Side-chain replacements in a nanobody designed against riboflavin kinase

The target is a bacterial riboflavin kinase: MPKLRGKVVSGMGNFSVWIERLRDHYLRKTGMLLFPGTLNLQLDEPWFVPAGSLRLEAAEYGGTVTVNIVPCSIFGRPAFILRTTANEEGRGHHPRTIIEIATDVKLRDAHQLKDGDCVEVEIASEAALS

The starting binder is a 119-residue nanobody (VHH): EVQLVESGGGVVQPGGSLRLSCAASGSTSGIIGMYWYRQAAGIERELIATIASSGWTYYVDSVKGRFTISRDNSENTMYLQMNSLRAEDTGLYYCAARWFLNNNFYRYWGQGTLVTVSS

Co-folded model of the target and the binder:
Amino acid sequence: MPKLRGKVVSGMGNFSVWIERLRDHYLRKTGMLLFPGTLNLQLDEPWFVPAGSLRLEAAEYGGTVTVNIVPCSIFGRPAFILRTTANEEGRGHHPRTIIEIATDVKLRDAHQLKDGDCVEVEIASEAALS
Amino acid sequence: EVQLVESGGGVVQPGGSLRLSCAASGSTSGIIGMYWYRQAAGIERELIATIASSGWTYYVDSVKGRFTISRDNSENTMYLQMNSLRAEDTGLYYCAARWFLNNNFYRYWGQGTLVTVSS
């Protein structure tokens, strides 16, 4: 499983407002009630959303923005990288060297993170077992 | 690993009620969220309700106001209270759980319990 290493940075967007407004949709997609906020990491190299990743399509909520949802782990906890198709295609506020991570807690508070701290994220896959 | 077993299905008249249960056993501490799906004959499974570990719930429009999902974490059991049942609610009802262990996400499915709404 790929590991990403990056430094904590402040983001330019306000994903917290969007996560809060769309909490039911993220709950449906992830099974998790996301804390309304993301941890932003600056990577040394661009990271690309894997083909076939889960998406919250704009049409599902009557909006205009589609968000890729990529399962991962950070500090051993389940989490999700959220990236708009605009950012993935180079049309948004963040380059592909920024990843935004959401989970059910505020990661900065839970792990006492400050800008410049080096953290590791592990990309995960989802398997259906029955 | 986790096993899920549904119960409480049966035959009921329109307007009636049923309460479904989904008992989770095994390594249940890793459960992130739980779901109810239903499947009518010849159709793909559809999500109908979700409950997060926090207790927050989501319902699709077709069941909102009639169905209530709940969870008893001390017994590792999820419930679906179904009221005001209609013929279109007939189907096989599955519980599912999203689970996380060792940096991997899993989805477990139960075997299903049949609900038939007919006069």

The site has two parts. Target residues R23 to L33 form a helix and the loop after it, which face mainly the binder's CDR1 and CDR2 loops. Beside them, target residues P71 to F80 and the C-terminal stretch from E122 to S130 form a surface made largely of strands, which faces CDR3. Numbering is sequential along each chain and follows no antibody scheme.

The structures and binding outcomes described here are all computed predictions, not measurements. Each trial alters the running best, initially the starting design, and is compared with it.

Trial 1 makes the CDR3 replacement R98P. The variant's predicted engagement with the target fades sharply. R98 hydrogen bonds to the backbone of target K29 and T30, rests against T30 and forms a salt bridge with target E126, linking both parts of the site. Proline can supply neither the hydrogen bonds nor the charge, and it restricts the backbone. Any of these could matter, but the variant cannot be reliably placed on the target. R98 stays.

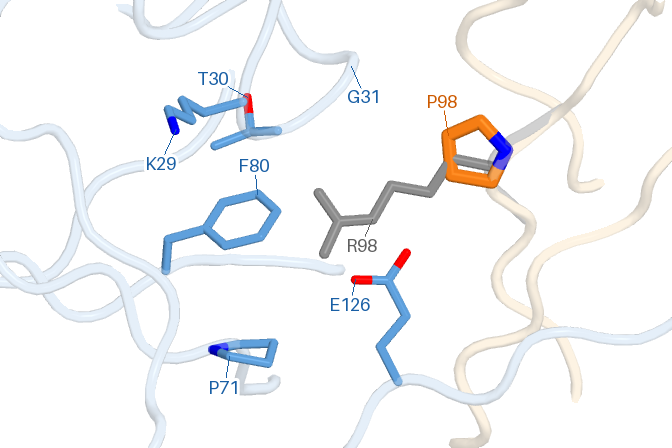
R98P laid onto the starting pose near target K29, T30 and E126, with the old side chain gray, the new one orange and target residues blue. Only one of the repeated predictions is pictured each time, with dashes for its possible hydrogen bonds; the text follows the consensus of the predictions, so the two can differ.

Trial 2 models Y35E, A52M and T57M together, and they appear to impair binding. Y35 lies against target G31 and hydrogen bonds to its backbone, whereas glutamate only grazes it. M52 gains contact with target M32, which binder I32 loses, and R98 gives up part of its hold on target K29 and T30. Position 57 makes no lasting contact in either form. The fit around the end of the helix seems disturbed, though no single replacement can be blamed. None is kept.

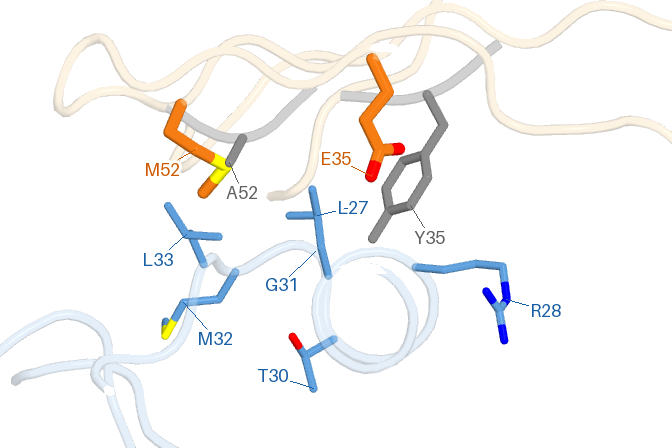
A52M and Y35E beside target T30, G31, M32 and L33.

Trial 3 introduces R107L in CDR3. Predicted affinity after this replacement is improved. Arginine only brushes target A127, A128 and L129, and leucine touches the last two just as lightly, so the contacts do not explain the gain. L107 joins the running best.

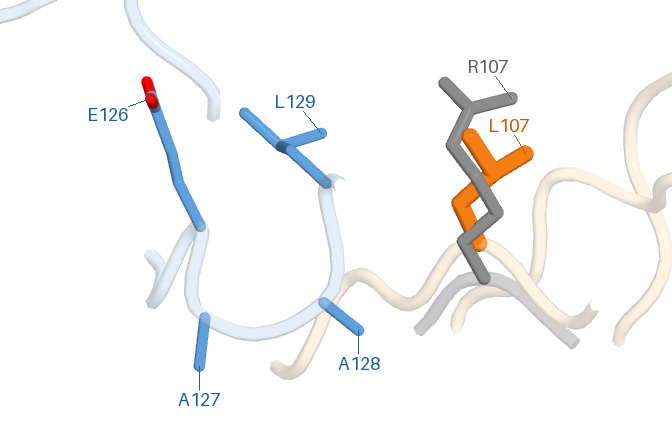
R107L alongside target E126 to L129.

Trial 4 makes A52L in CDR2, and engagement with the target is expected to fall steeply. A52 sits just within reach of target L27, G31 and L33, while the leucine variant has no dependable binding pose. The space is probably too tight for a branched side chain, whereas the flexible methionine of trial 2 could still be accommodated in a weaker design. Sparse contact need not mean spare room. A52 stays.

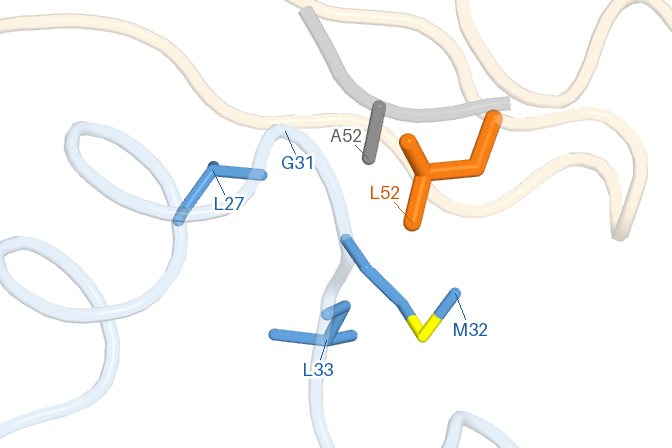
A52L among target L27, G31, M32 and L33.

Trial 5 models T50I and Y58E in CDR2 with L107Y in CDR3, and the combination appears to enhance binding. Position 50 meets target L27 both before and after. Y58 lies against target D24 and R28, and glutamate forms a salt bridge with R28 at the price of bringing its negative charge near D24. Y107 makes backbone hydrogen bonds with target A127 and L129, as neighboring strands do in a sheet. Elsewhere, I32 gains contact with target G31, and N103 loses its packing against target E122. The new polar bonds plausibly help, but their effects cannot be separated. All three replacements are carried forward.

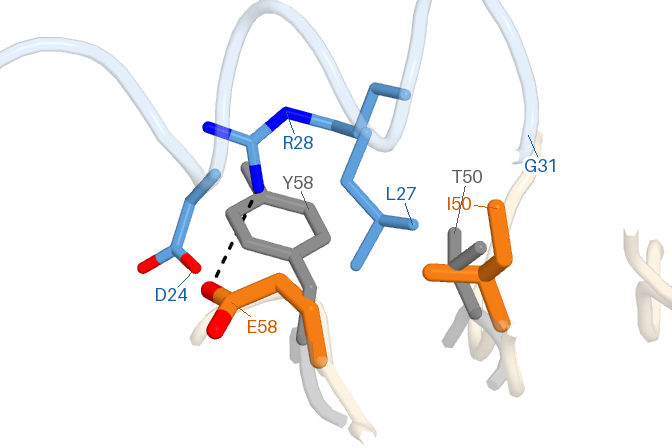
Y58E and T50I facing target D24, L27 and R28.

Trial 6 combines I50T and W56A. Computed affinity is improved. The restored threonine still meets target L27. W56 contacts target R23 and L33 and hydrogen bonds to target D24, while alanine keeps only the L33 contact. Meanwhile Y35 settles against target G31, and N103 gains a hydrogen bond to target E122. Less bulk in CDR2 may let the rest of the binder seat better, although neither replacement is tested alone. Both enter the running best.

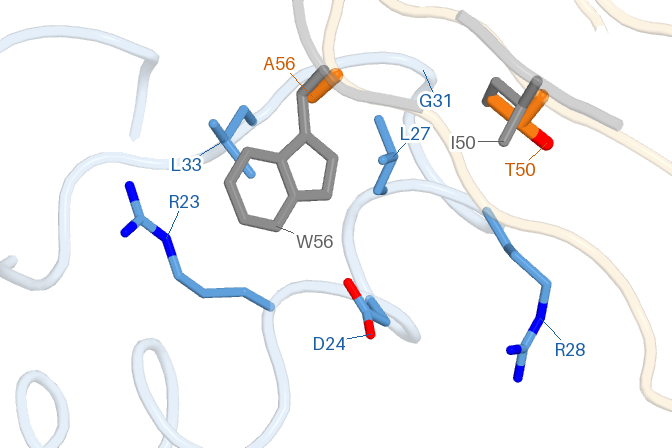
W56A and I50T with target R23, D24, L27 and L33.

Trial 7 makes N103Y in CDR3. The variant's predicted engagement remains about steady. Asparagine lies against target S73 and hydrogen bonds to target E122, whereas tyrosine only skims these and a few nearby residues. That hydrogen bond therefore seems dispensable. The running best keeps N103.

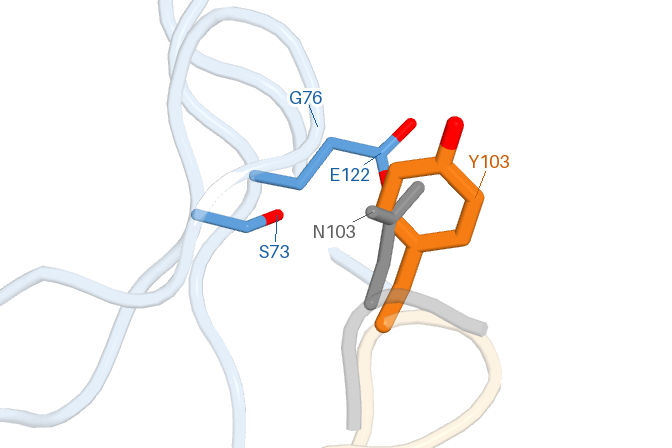
N103Y near target S73, G76 and E122.

Trial 8 models E58V, which appears to strengthen binding. Valine preserves the packing against target D24, L27 and R28, but removes both the salt bridge to R28 and the like-charge approach to D24. A compact nonpolar group probably suits this face of the helix because it covers the leucine and the carbon portions of its neighbors without repulsion or the cost of stripping water from a charge. A salt bridge has to be judged with its surroundings. V58 is carried forward.

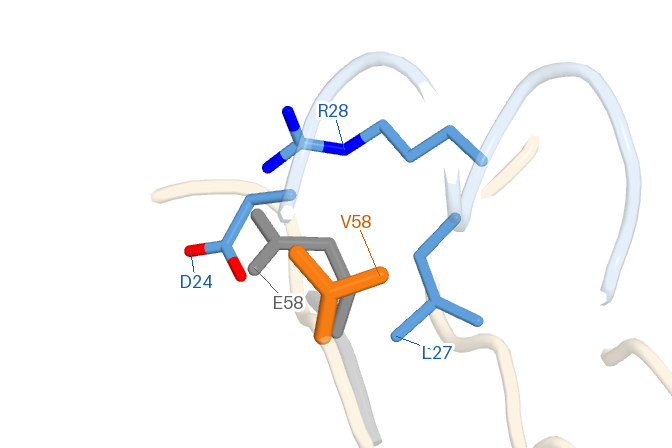
E58V against target D24, L27 and R28.

Trial 9 introduces R98H. Predicted affinity is reduced. Histidine keeps the backbone hydrogen bond and packing at target T30 and adds contact with target F80. However, the bond to target K29 disappears, the salt bridge with target E126 becomes a hydrogen bond, and binder Y107 no longer lies against E126. Together with the proline result, this suggests that arginine's reach and charge are only partly replaceable. R98 stays.

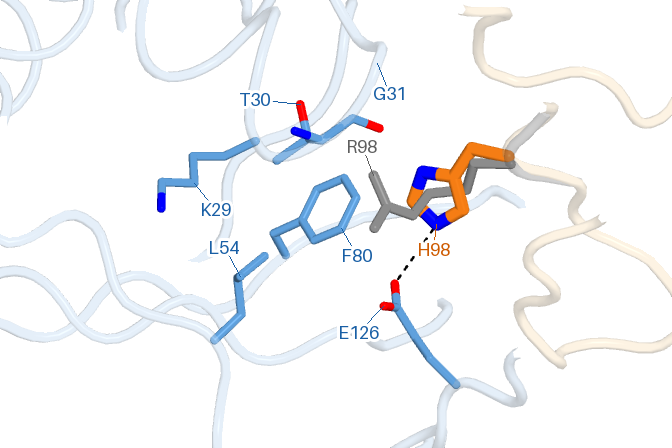
R98H among target K29, T30, F80 and E126.

Trial 10 makes Y107F, and engagement is expected to stay much the same. Both residues rest against target E126 and pair through the backbone with target A127 and L129, so the tyrosine hydroxyl seems to add little. Y107 is retained.

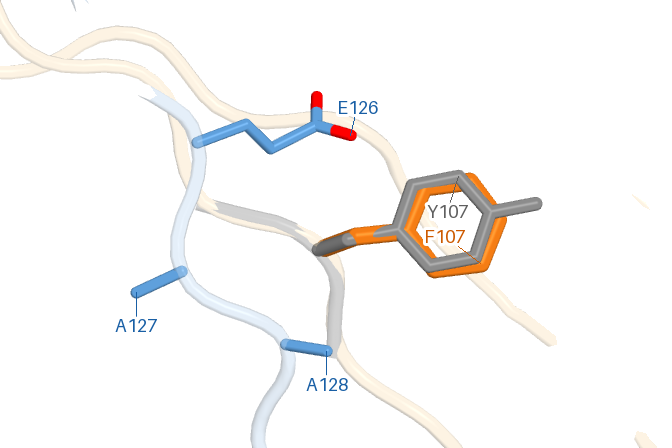
Y107F beside target E126, A127 and A128.

Trial 11 models T57H in CDR2, and it appears to leave binding essentially unaffected. Threonine has only glancing contact with target R23, D24 and L27, and histidine with L27 alone, as befits a position at the margin of the interface. T57 stays.

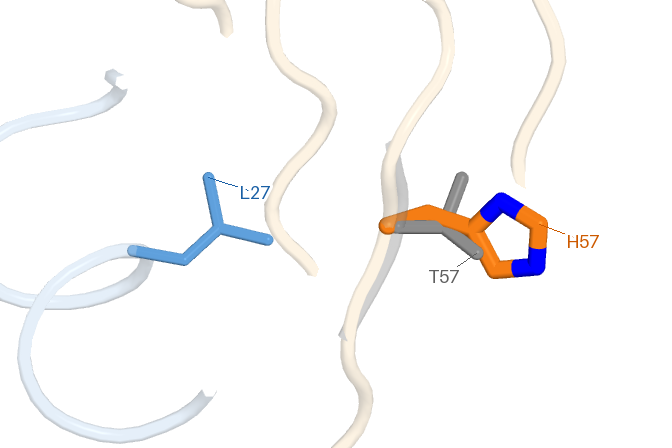
T57H near target L27.

Trial 12 pairs A56S with Y107W. Computed affinity is reduced. Serine keeps the contact with target L33. Tryptophan keeps the backbone pairing at position 107 but loses the packing against target E126. Although R98 gains contact with target F80, Y35 loses its packing on target G31, and backbone hydrogen bonds vanish between Y59 and target R28 and between W109 and target L129. Both parts of the interface seem to loosen, and either replacement could be responsible. Neither is kept.

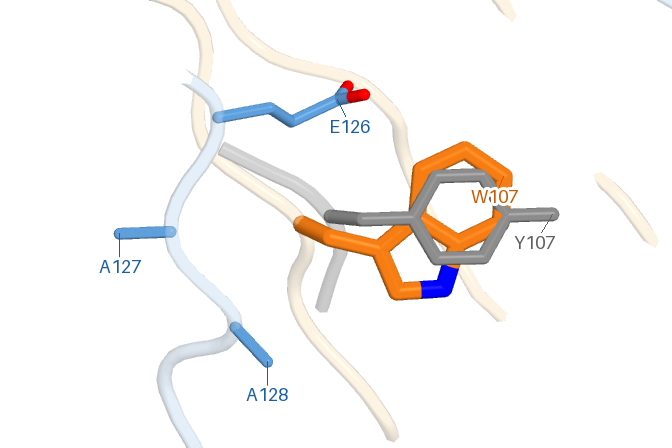
Y107W beside target E126, A127 and A128.

Trial 13 makes N103H. The variant's predicted engagement holds roughly level. Histidine trades the hydrogen bond to target E122 for one to target S73 and lies against both residues. As with tyrosine, the position seems tolerant of different contacts. N103 remains.

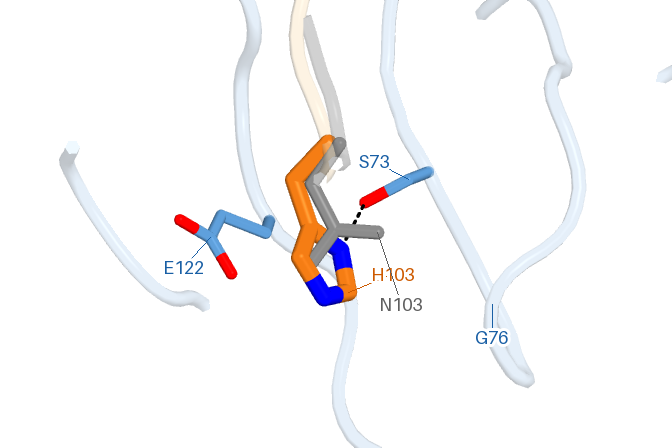
N103H near target S73, G76 and E122.

Trial 14 models Y59N, N104H and Y107R, which together appear to weaken binding. Position 59 loses its backbone hydrogen bond to target R28, and position 104 remains peripheral. R107 preserves the backbone pairing and exchanges packing against target E126 for a salt bridge, while R98 gains contact with target F80. The new charge pair apparently fails to offset the other changes, whose individual costs are unknown. The running best is unchanged.

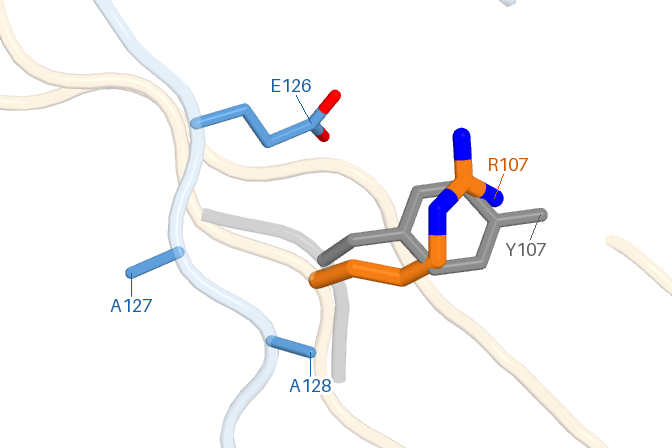
Y107R in trial 14, with target E126, A127 and A128.

Trial 15 combines G33A, V58Y and Y107R. Predicted affinity is reduced. In CDR1, the added methyl group of A33 meets target G31, while Y35 loses both its hydrogen bond and its packing there and I32 loses target M32. Y58 contacts target L27 and R28 but not D24. R107 keeps the contacts that tyrosine makes, and R98 again reaches target F80. Alanine may hold CDR1 away from the target loop, but the trial does not isolate it. None of the three is kept.

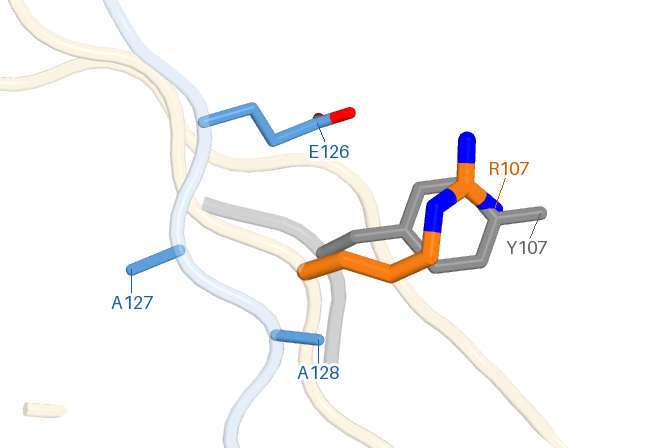
Y107R in trial 15, with target E126, A127 and A128.

Trial 16 makes A52V and F105S. The variant's predicted engagement drops severely, and no reliable pose emerges. In the running best, F105 nestles among target P71, C72, P78, F80, A124 and E126, and its backbone pairs with target S125 and A127. Small, polar serine is unlikely to fill this largely hydrophobic pocket. Yet valine adds branching at position 52, where leucine alone is very damaging, so either replacement or both may account for the loss. Neither is kept.

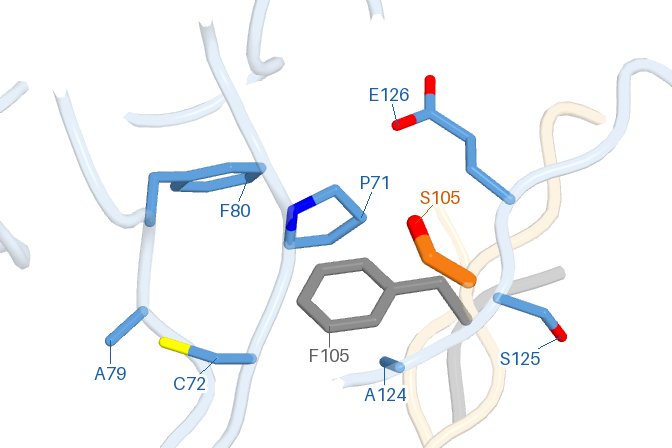
F105S among target P71, C72, F80, A124 and E126.

The best design overall is the one from trial 8. It differs from the start by W56A, Y58V and R107Y, has a confidently modeled interface and is predicted to bind far better.

Its sequence is: EVQLVESGGGVVQPGGSLRLSCAASGSTSGIIGMYWYRQAAGIERELIATIASSGATVYVDSVKGRFTISRDNSENTMYLQMNSLRAEDTGLYYCAARWFLNNNFYYYWGQGTLVTVSS

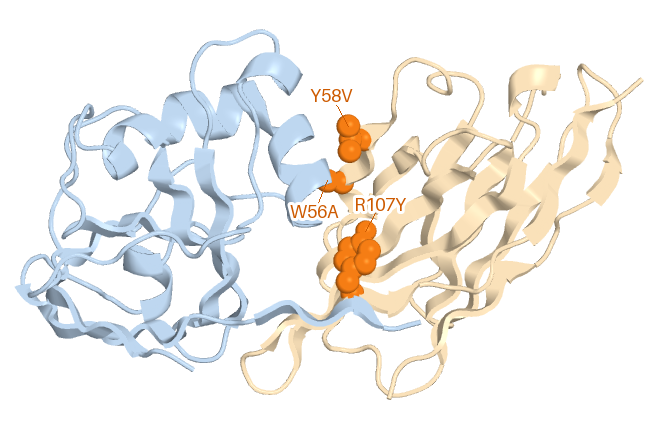
The final complex, with the target pale blue, the binder pale orange and the side chains that differ from the start as orange spheres.

The predictions favor a binder whose CDR3 carries much of the interface. Position 98 calls for arginine, which spans the end of the target helix and target E126. Phenylalanine at 105 fills the hydrophobic pocket, although its contribution is never isolated, and F100 covers the neighboring surface around target P78. The backbones of residues 105, 107 and 109 pair with the target's C-terminal stretch, and tyrosine or phenylalanine serves about equally at 107. Positions 57 and 103 tolerate the alternatives tried.

Against the helix and its loop, the predictions favor compact side chains, with threonine at 50, alanine at 52 and 56, and uncharged valine at 58, while Y35 hydrogen bonds to the backbone of target G31. They argue against added bulk at 52, a negative charge at 58 beside target D24, and a shorter residue at 98. Combinations that pull Y35 away from the target loop or put tryptophan or arginine at 107 are also disfavored.